# Side-chain substitutions in a minibinder against a CHRD domain-containing protein

The target is a CHRD domain-containing protein from a Deltaproteobacteria bacterium.

Target sequence: MARPWLGFLFALAACGDDAATATPDAAQPIPDAPAGLSTTCDGACKTTSITAAMAMTRTLDHGIYGVNRTPAGTLHIEVHKGGAAGCPTMTSPTPDYSLVLGAMPIPTSTAKSSSAGNLLDFKGDLLGGPLGKMATTVMLTPVAYKDGDFIALDIDLAFSPGTATGHIHAVHCASLDDP

Starting binder: MKREKKRRQGKHIIKVILRRILKYFKENGLDIEDYEEQLLEYFSEMEEKYGEENLFKEFKSLA

A model of the two together, with the target as the first chain:
């Protein structure tokens, strides 16, 4: 029942001298150079904290994501204040605030990327009138990703009335996968 | 091709946003007509950026 979990743990721990890797042979002999994005996220990495600084300042603290089919190879990410404690259902309360990042490319490195960005003010005390605003700039910096599990990233979004900045740890919700 | 991909991204994010707003209205017993100007302002921004039209009409049809 925990068999696949045990096997993959020891592969990473054994990369000491790489024993096998000769220096400048024909192969890629860089045993300590990671080829991609981290698949683990611990400590502060697992804490969602987005500061939305508009007419007022609010913190969004619950991140979730799904995998888009259209366009393929992208993620749909939401961060909320209020609402569901886990994955939303039809009976979950509506959040006070929601940040929606549409179509972030599935990251393979820490290279910065972008997406669509929208901030929704259901409580009516953040944006100064409109129910939502679109970001004018969206900068996303991947931190870690594990398919079917989580994505962690830092964000820096600009809006005409302000900014949304901070760290997201978004867990996978199958209900957010784009059918 | 680039413009078609951006429009498909925009349609997906717009659909999510319309559903979130609609859920809020239903749960709180709000009348969409009372928020028409606020919604039109927001939807106009999306229409311009993503090349969409009549989002307010589409929103009302989902209700």
């Amino acid at each position: 029942m925990a068999r696949p979990w045990l096997g993959f743990l020891f592969a990473l721990a054994a990369c000491g001298d790489d024993a096998a890797t000769a220096t400048p042979d024909a192969a890629q002999p860089i045993p300590d150079a990671p080829a991609g994005l981290s698949t683990t996220c611990d400590g502060a990495c697992k804490t969602t904290s987005i500061t939305a600084a508009m007419a007022m300042t609010r913190t969004l603290d619950h991140g979730i994501y799904g995998v888009n089919r259209t366009p393929a190879g992208t993620l749909h990410i939401e961060v909320h204040k209020g609402g569901a404690a886990g994955c939303p259902t039809m009976t979950s309360p509506t959040p006070d605030y929601s940040l929606v990042l549409g179509a972030m490319p599935i990251p393979t490195s820490t290279a910065k990327s972008s997406s669509a960005g929208n901030l929704l003010d259901f409580k009516g005390d953040l944006l100064g009138g409109p129910l939502g605003k679109m970001a004018t700039t969206v900068m996303l910096t991947p931190v870690a990703y594990k398919d079917g599990d989580f994505i962690a990233l830092d964000i820096d979004l600009a809006f005409s009335p302000g900014t949304a900045t901070g760290h997201i740890h978004a867990v996978h919700c199958a209900s957010l996968d784009d059918p | 091709m680039k413009r078609e991909k951006k429009r498909r991204q925009g349609k997906h994010i717009i659909k999510v946003i319309l559903r979130r707003i609609l859920k809020y209205f239903k749960e709180n017993g709000l009348d969409i007509e009372d928020y028409e100007e606020q919604l039109l302002e927001y939807f106009s921004e999306m229409e311009e950026k993503y090349g969409e039209e009549n989002l307010f009409k589409e929103f009302k049809s989902l209700a």

All structures and binding outcomes here come from computation, and none has been measured experimentally.

## 1. I21L and Y24F

With I21L and Y24F, the design comes out far ahead in the prediction and becomes the baseline. On the binder's first helix, Leu21 only grazes target Phe122 and Leu131, as isoleucine did. Phe24 keeps tyrosine's packing against target Thr94 and Phe122 but loses its hydrogen bond to the Phe122 backbone. Elsewhere, binder Val16 gains contact with target Pro179, and binder Tyr35 with target Leu131. The helices may sit more snugly, though neither substitution can be credited alone.

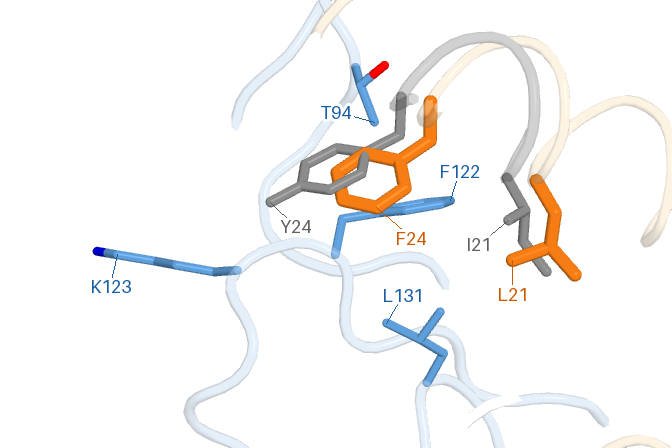
Y24F and I21L near target Thr94, Phe122 and Leu131, with old side chains gray, new ones orange and target residues blue. Here and below, any dashes link polar atoms that lie close in one sampled model; some don't hold up in repeat predictions, and the text doesn't count them.

## 2. F25N and E41K

F25N with E41K is expected to reduce affinity sharply, and no reliable complex emerges. In the baseline, binder Phe25 rests on target Leu131, while Glu41, on the binder's second helix, lies against target Pro130. A small amide is probably a poor partner for leucine, but the charge reversal could also contribute.

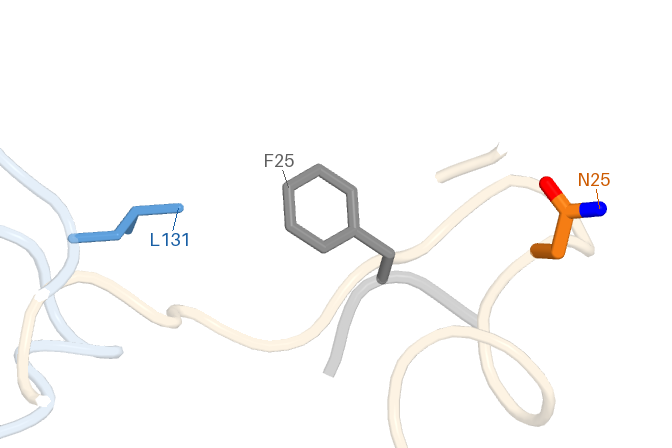
F25N by target Leu131, with the variant overlaid on the baseline pose.

## 3. R20E and L39E

The predicted effect of R20E and L39E is strongly negative, leaving the binder's placement uncertain. Binder Arg20 normally forms a salt bridge with target Glu78, and binder Leu39 packs against target Leu131. In that arrangement, one new glutamate would face a like charge and the other a hydrophobic side chain. Either mismatch could explain the loss.

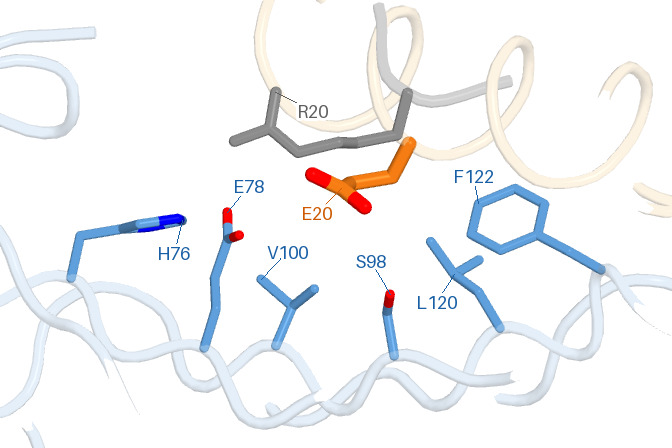
R20E superposed on the baseline pose, among target His76, Glu78, Leu120 and Phe122.

## 4. I17L and Y50F

The design carrying I17L and Y50F is predicted to bind more weakly. Binder Leu17 meets target Val100, Asn118 and Leu120 just as isoleucine did, and Phe50, on the second helix, stays against target Met134. Binder Val16 loses target Pro179, but the contacts otherwise offer little explanation.

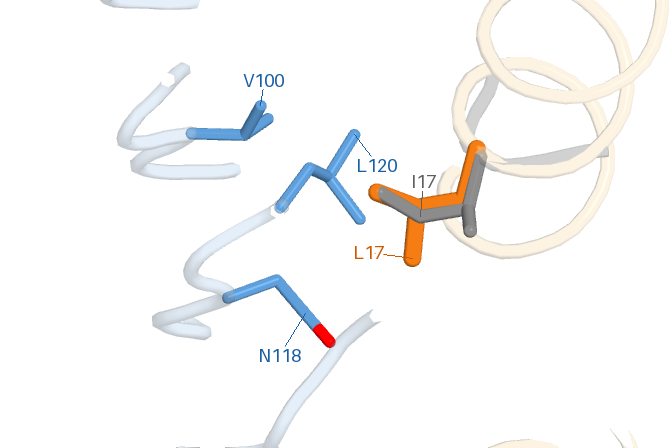
I17L beside target Val100, Asn118 and Leu120.

## 5. Q38F and Y42H

Q38F plus Y42H falls far behind in the prediction, without a dependable binding mode. Binder Gln38 had lain against target Gly129 and Pro130. Binder Tyr42 had hydrogen-bonded to target Asn118 while packing on Leu120, Gly132 and Lys133. The shorter histidine may be unable to do both jobs, and phenylalanine may crowd the target loop.

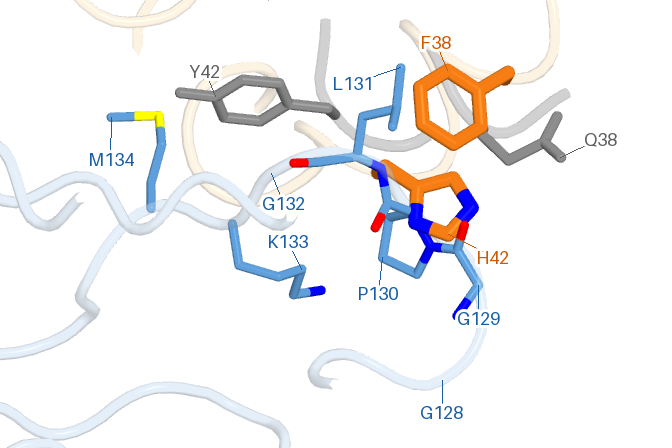
Y42H and Q38F placed on the baseline pose, along the target stretch from Gly128 to Met134.

## 6. I17T and E41W

Combining I17T with E41W has a large negative predicted effect, and the binder finds no convincing position. Threonine would put a smaller, more polar group where binder Ile17 covers target Val100, Asn118 and Leu120. Tryptophan would add considerable bulk beside target Pro130. Lost packing and crowding are both plausible causes.

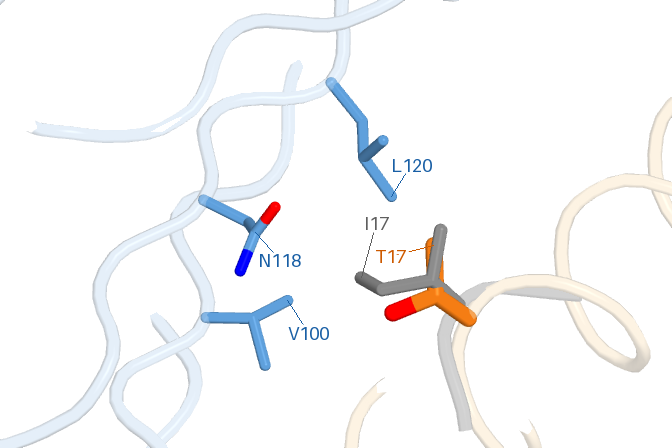
I17T overlaid on the baseline pose, near target Val100, Asn118 and Leu120.

## 7. F24M and E45Q

With F24M and E45Q, the binder is predicted to bind much more weakly. Its pose shifts: Met24 keeps target Phe122 but trades Thr94 for Leu120, and binder Val16 leaves target His76 and Pro179. On the second helix, Gln45 hydrogen-bonds to the backbone of target Gly132 and Met134 but lacks glutamate's salt bridge to Lys133. The new contacts apparently cannot make up for losing a flat ring, a charge pair or both.

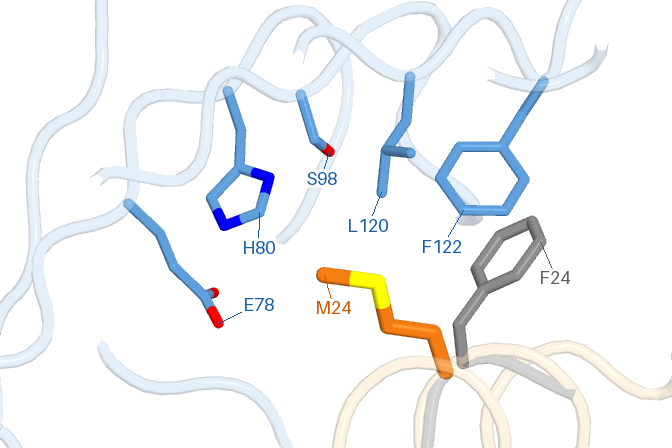
F24M near target Glu78, Leu120 and Phe122, with the old binder laid onto the new pose.

## 8. E27Y and Q38R

E27Y and Q38R together are expected to reduce affinity greatly. Binder Glu27 had hydrogen-bonded to target Thr94, backbone included; in a shifted pose, Tyr27 instead lies against target Ser175 and Leu176. Binder Arg38 reaches the backbone of target Asp121, Phe122 and Gly129, while binder Gln9, Val16 and Ile17 each give up packing. The added hydrogen bonds may come at the expense of the first helix's fit.

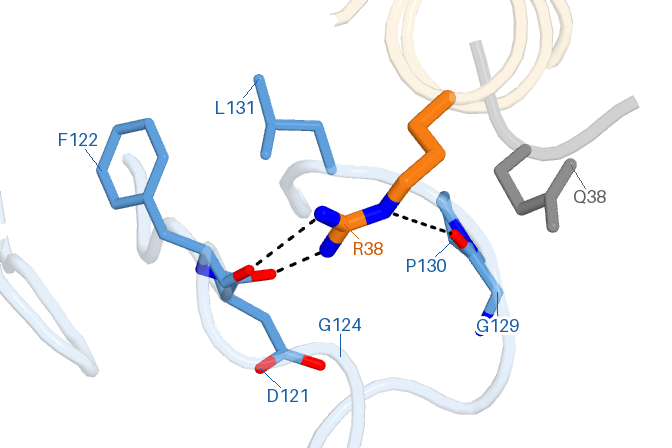
Q38R among target Asp121, Phe122, Gly129 and Leu131.

## 9. E41R and E45L

The pairing of E41R and E45L comes out far behind in the prediction, with no trustworthy docking. Leucine cannot reproduce binder Glu45's salt bridge to target Lys133 or its hydrogen bond to the Met134 backbone. Arginine, replacing the glutamate beside target Pro130, may further disfavor an approach to that lysine.

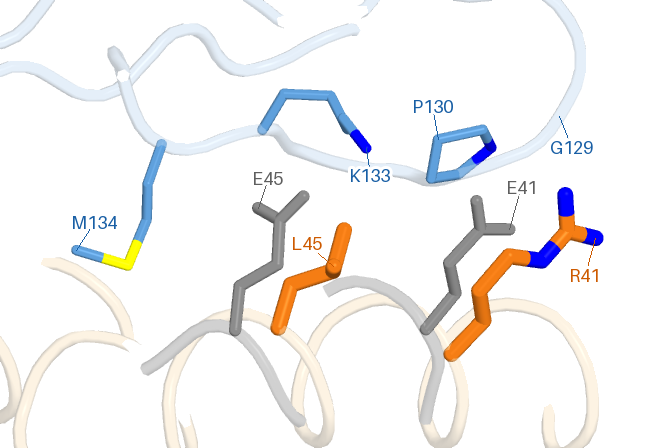
E45L and E41R superposed on the baseline pose, by target Pro130, Lys133 and Met134.

## 10. R19M and F24H

R19M with F24H leaves predicted affinity essentially unchanged, so the baseline stays. Binder Arg19 only brushed target Pro179, and methionine makes no lasting contact. Binder His24 preserves the packing on target Thr94 and Phe122 and restores the hydrogen bond to the Phe122 backbone. This suggests that a modest aromatic ring suits the site, even a polar one.

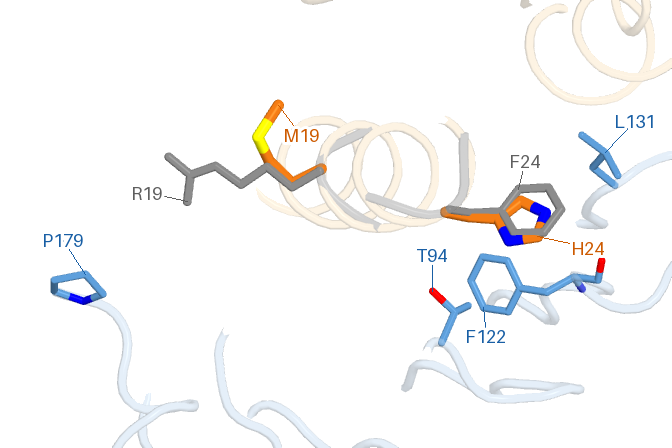
F24H and R19M, shown with target Thr94, Phe122, Leu131 and Pro179.

## 11. F24W and E41Q

For F24W and E41Q, the predicted effect is negative. Binder Trp24 retains target Thr94 and Phe122 and also reaches Leu131, while binder Gln41 stays on target Pro130. Nearby, binder Gln38 moves from target Pro130 to Leu131, and binder Val16 loses target Pro179. The larger ring may nudge the helices out of place, although the lost charge could matter too.

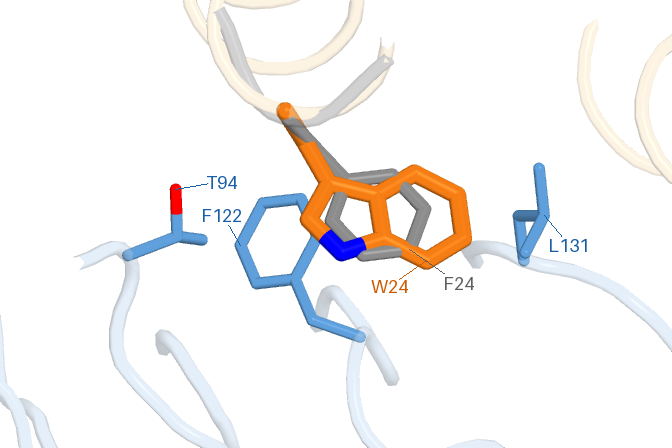
F24W against target Thr94, Phe122 and Leu131.

## 12. R20K and E45Q

R20K combined with E45Q is predicted to weaken binding severely, and the complex is no longer well defined. Lysine keeps the positive charge but may lack arginine's reach and geometry for pairing with target Glu78. Glutamine forfeits the salt bridge to target Lys133. E45Q also appears in design 7, which casts suspicion on it without isolating it.

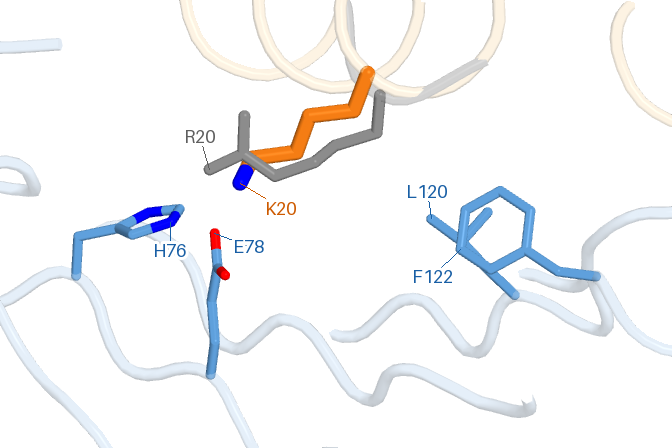
R20K laid onto the baseline pose, near target His76, Glu78 and Phe122.

## 13. H12Y and L39Y

The prediction puts H12Y with L39Y far behind the baseline. On the first helix, Tyr12 keeps histidine's hydrogen bond to target Asn68 and its contact with Pro179. Binder Tyr39 still meets target Leu131, but binder Tyr35 loses that contact, and binder Gln38 moves there from target Pro130. Crowding around Leu131 is possible, though the contacts do not account for so large a drop.

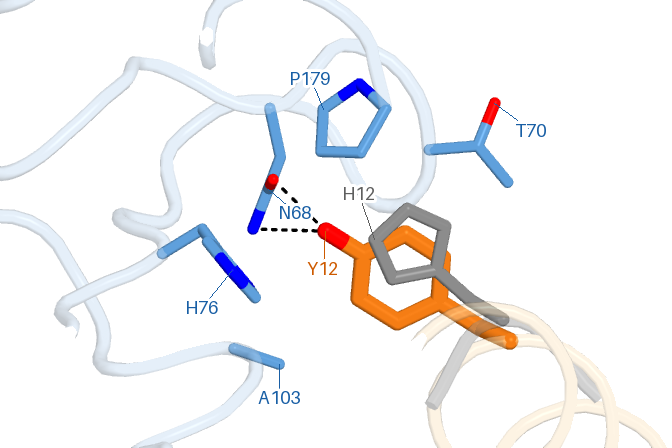
H12Y beside target Asn68, His76 and Pro179.

## 14. E27P and Y35N

A steep loss of affinity is expected from E27P and Y35N, which yield no credible bound arrangement. Proline cannot supply binder Glu27's side-chain hydrogen bonding to target Thr94, and it may distort the first helix. Asparagine removes the ring that binder Tyr35 lays against target Leu131. Folding and packing could both suffer.

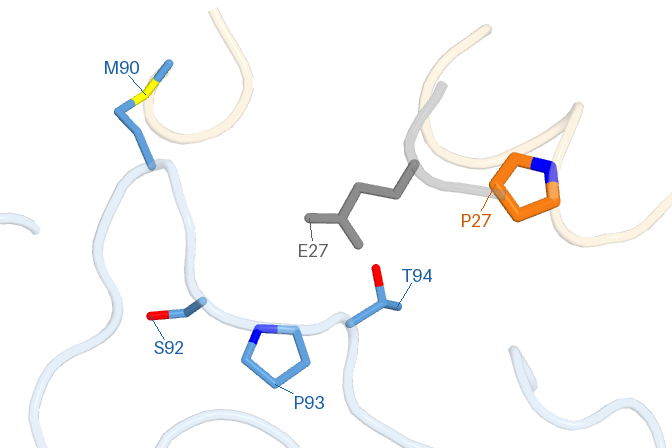
E27P overlaid on the baseline pose, near target Ser92, Pro93 and Thr94.

## 15. L39N and E45L

With L39N and E45L, the design comes out behind in the prediction. Binder Asn39 stays against target Leu131, hydrogen-bonds to its backbone and adds Pro130. Binder Leu45 only skims target Met134, losing glutamate's polar contacts, which may explain the decline. Since a pose survives here, E45L alone seems insufficient to explain its disappearance in design 9.

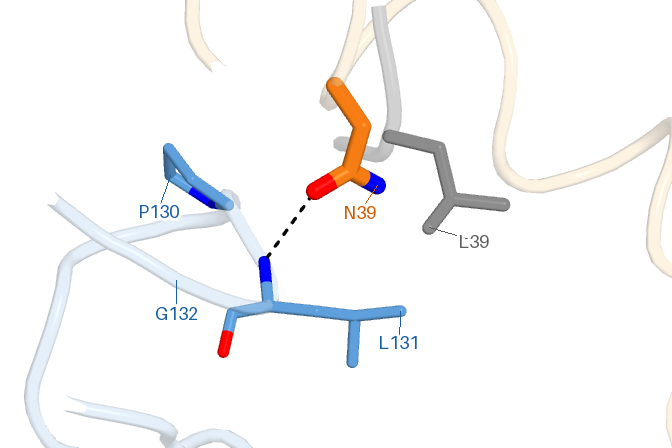
L39N beside target Pro130, Leu131 and Gly132.

## 16. V16S and Q38V

The variant bearing V16S and Q38V is predicted to bind far more weakly, and its orientation is unresolved. Serine would offer less nonpolar surface where binder Val16 meets target His76 and Pro179. Valine is shorter than the glutamine that lay against target Gly129 and Pro130, and less comfortable in a helix. Either could loosen the fit.

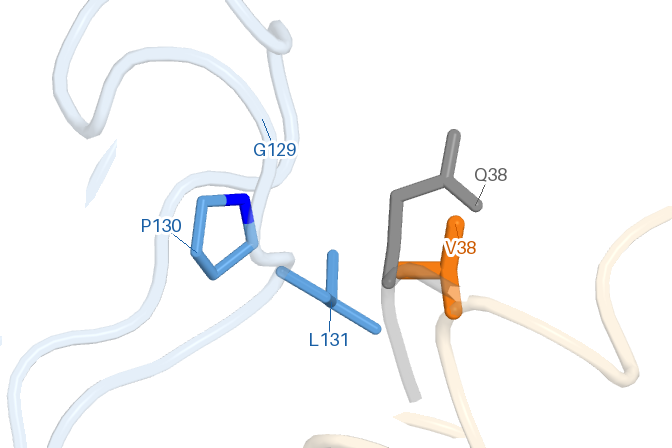
Q38V by target Gly129, Pro130 and Leu131.

## 17. Y35F and Q38I

Y35F and Q38I have a strongly negative predicted effect, again without a settled pose. Phenylalanine keeps a ring that could pack on target Leu131, so suspicion falls more on the branched isoleucine beside target Gly129 and Pro130. Each replacement of binder Gln38 has accompanied a large predicted loss, though always alongside another substitution.

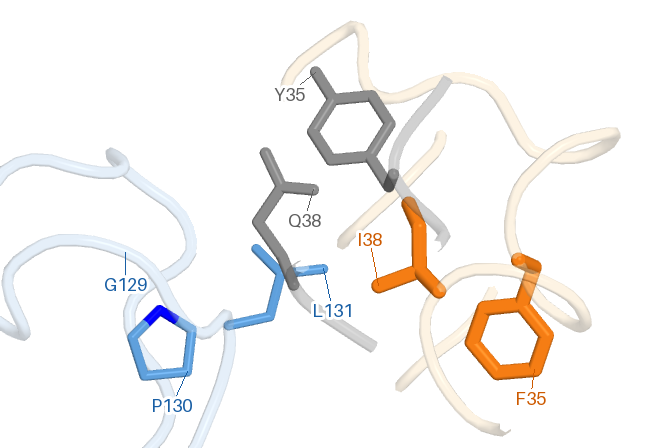
Q38I and Y35F placed on the baseline pose, near target Gly129, Pro130 and Leu131.

## 18. H12K and I13T

H12K with I13T is expected to enhance affinity, and both substitutions enter the baseline. Binder Lys12 keeps the hydrogen bond to target Asn68, packs on His76, forms a salt bridge with Asp178 and hydrogen-bonds to the Leu176 backbone. Thr13, like isoleucine, makes only glancing contact with the target. Binder Tyr50 gains packing on target Ala116 and a hydrogen bond to Asn118. Lysine's polar network is the likelier source of the gain, although it is not tested alone.

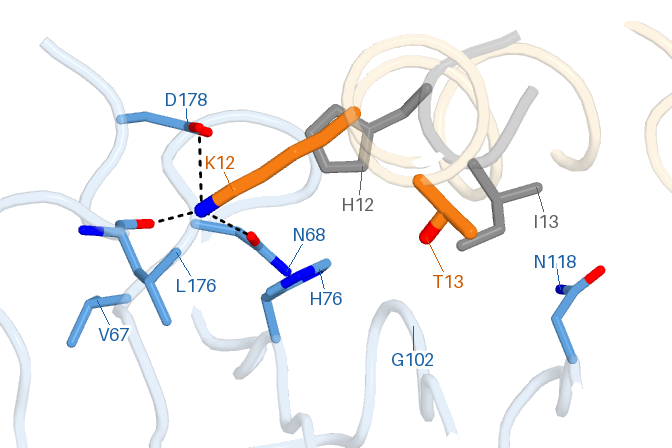
H12K and I13T among target Asn68, His76, Asn118, Leu176 and Asp178.

## The resulting binder

The best design carries H12K, I13T, I21L and Y24F. It comes out far ahead of the starting binder in the prediction, with a confidently modelled interface.

Final sequence: MKREKKRRQGKKTIKVILRRLLKFFKENGLDIEDYEEQLLEYFSEMEEKYGEENLFKEFKSLA

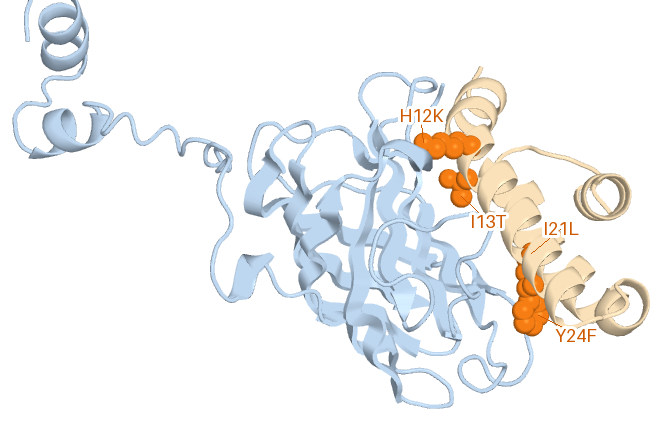
The final complex, with the target pale blue, the binder pale orange and side chains that differ from the start as orange spheres.

## What this target wants

The predictions favor hydrophobic packing flanked by well-matched polar groups, though paired substitutions make each position's role an inference.

On the binder's first helix, they favor lysine at 12 for target Asn68 and Asp178, arginine at 20 for target Glu78, and glutamate at 27 for target Thr94. Between these, Val16 covers target His76, and Ile17 covers target Asn118 and Leu120. Position 24 suits a modest ring, phenylalanine or histidine, against target Thr94 and Phe122, best paired with Leu21 as tested here. Binder Phe25 and Leu39 supply nonpolar surface for target Leu131.

On the second helix, the predictions favor keeping Gln38 beside the target's Gly129–Pro130 loop, Tyr42 for packing and hydrogen bonding around target Leu120 and Asn118, and Glu45 for target Lys133. Binder Met46, Lys49 and Tyr50 gather around target Met134.

They disfavor a negative charge facing target Glu78, loss of the acid facing target Lys133, small polar replacements for the packing residues, and proline in the first helix. Extra bulk near target Pro130 and Leu131 also fares poorly, even when it brings new contacts.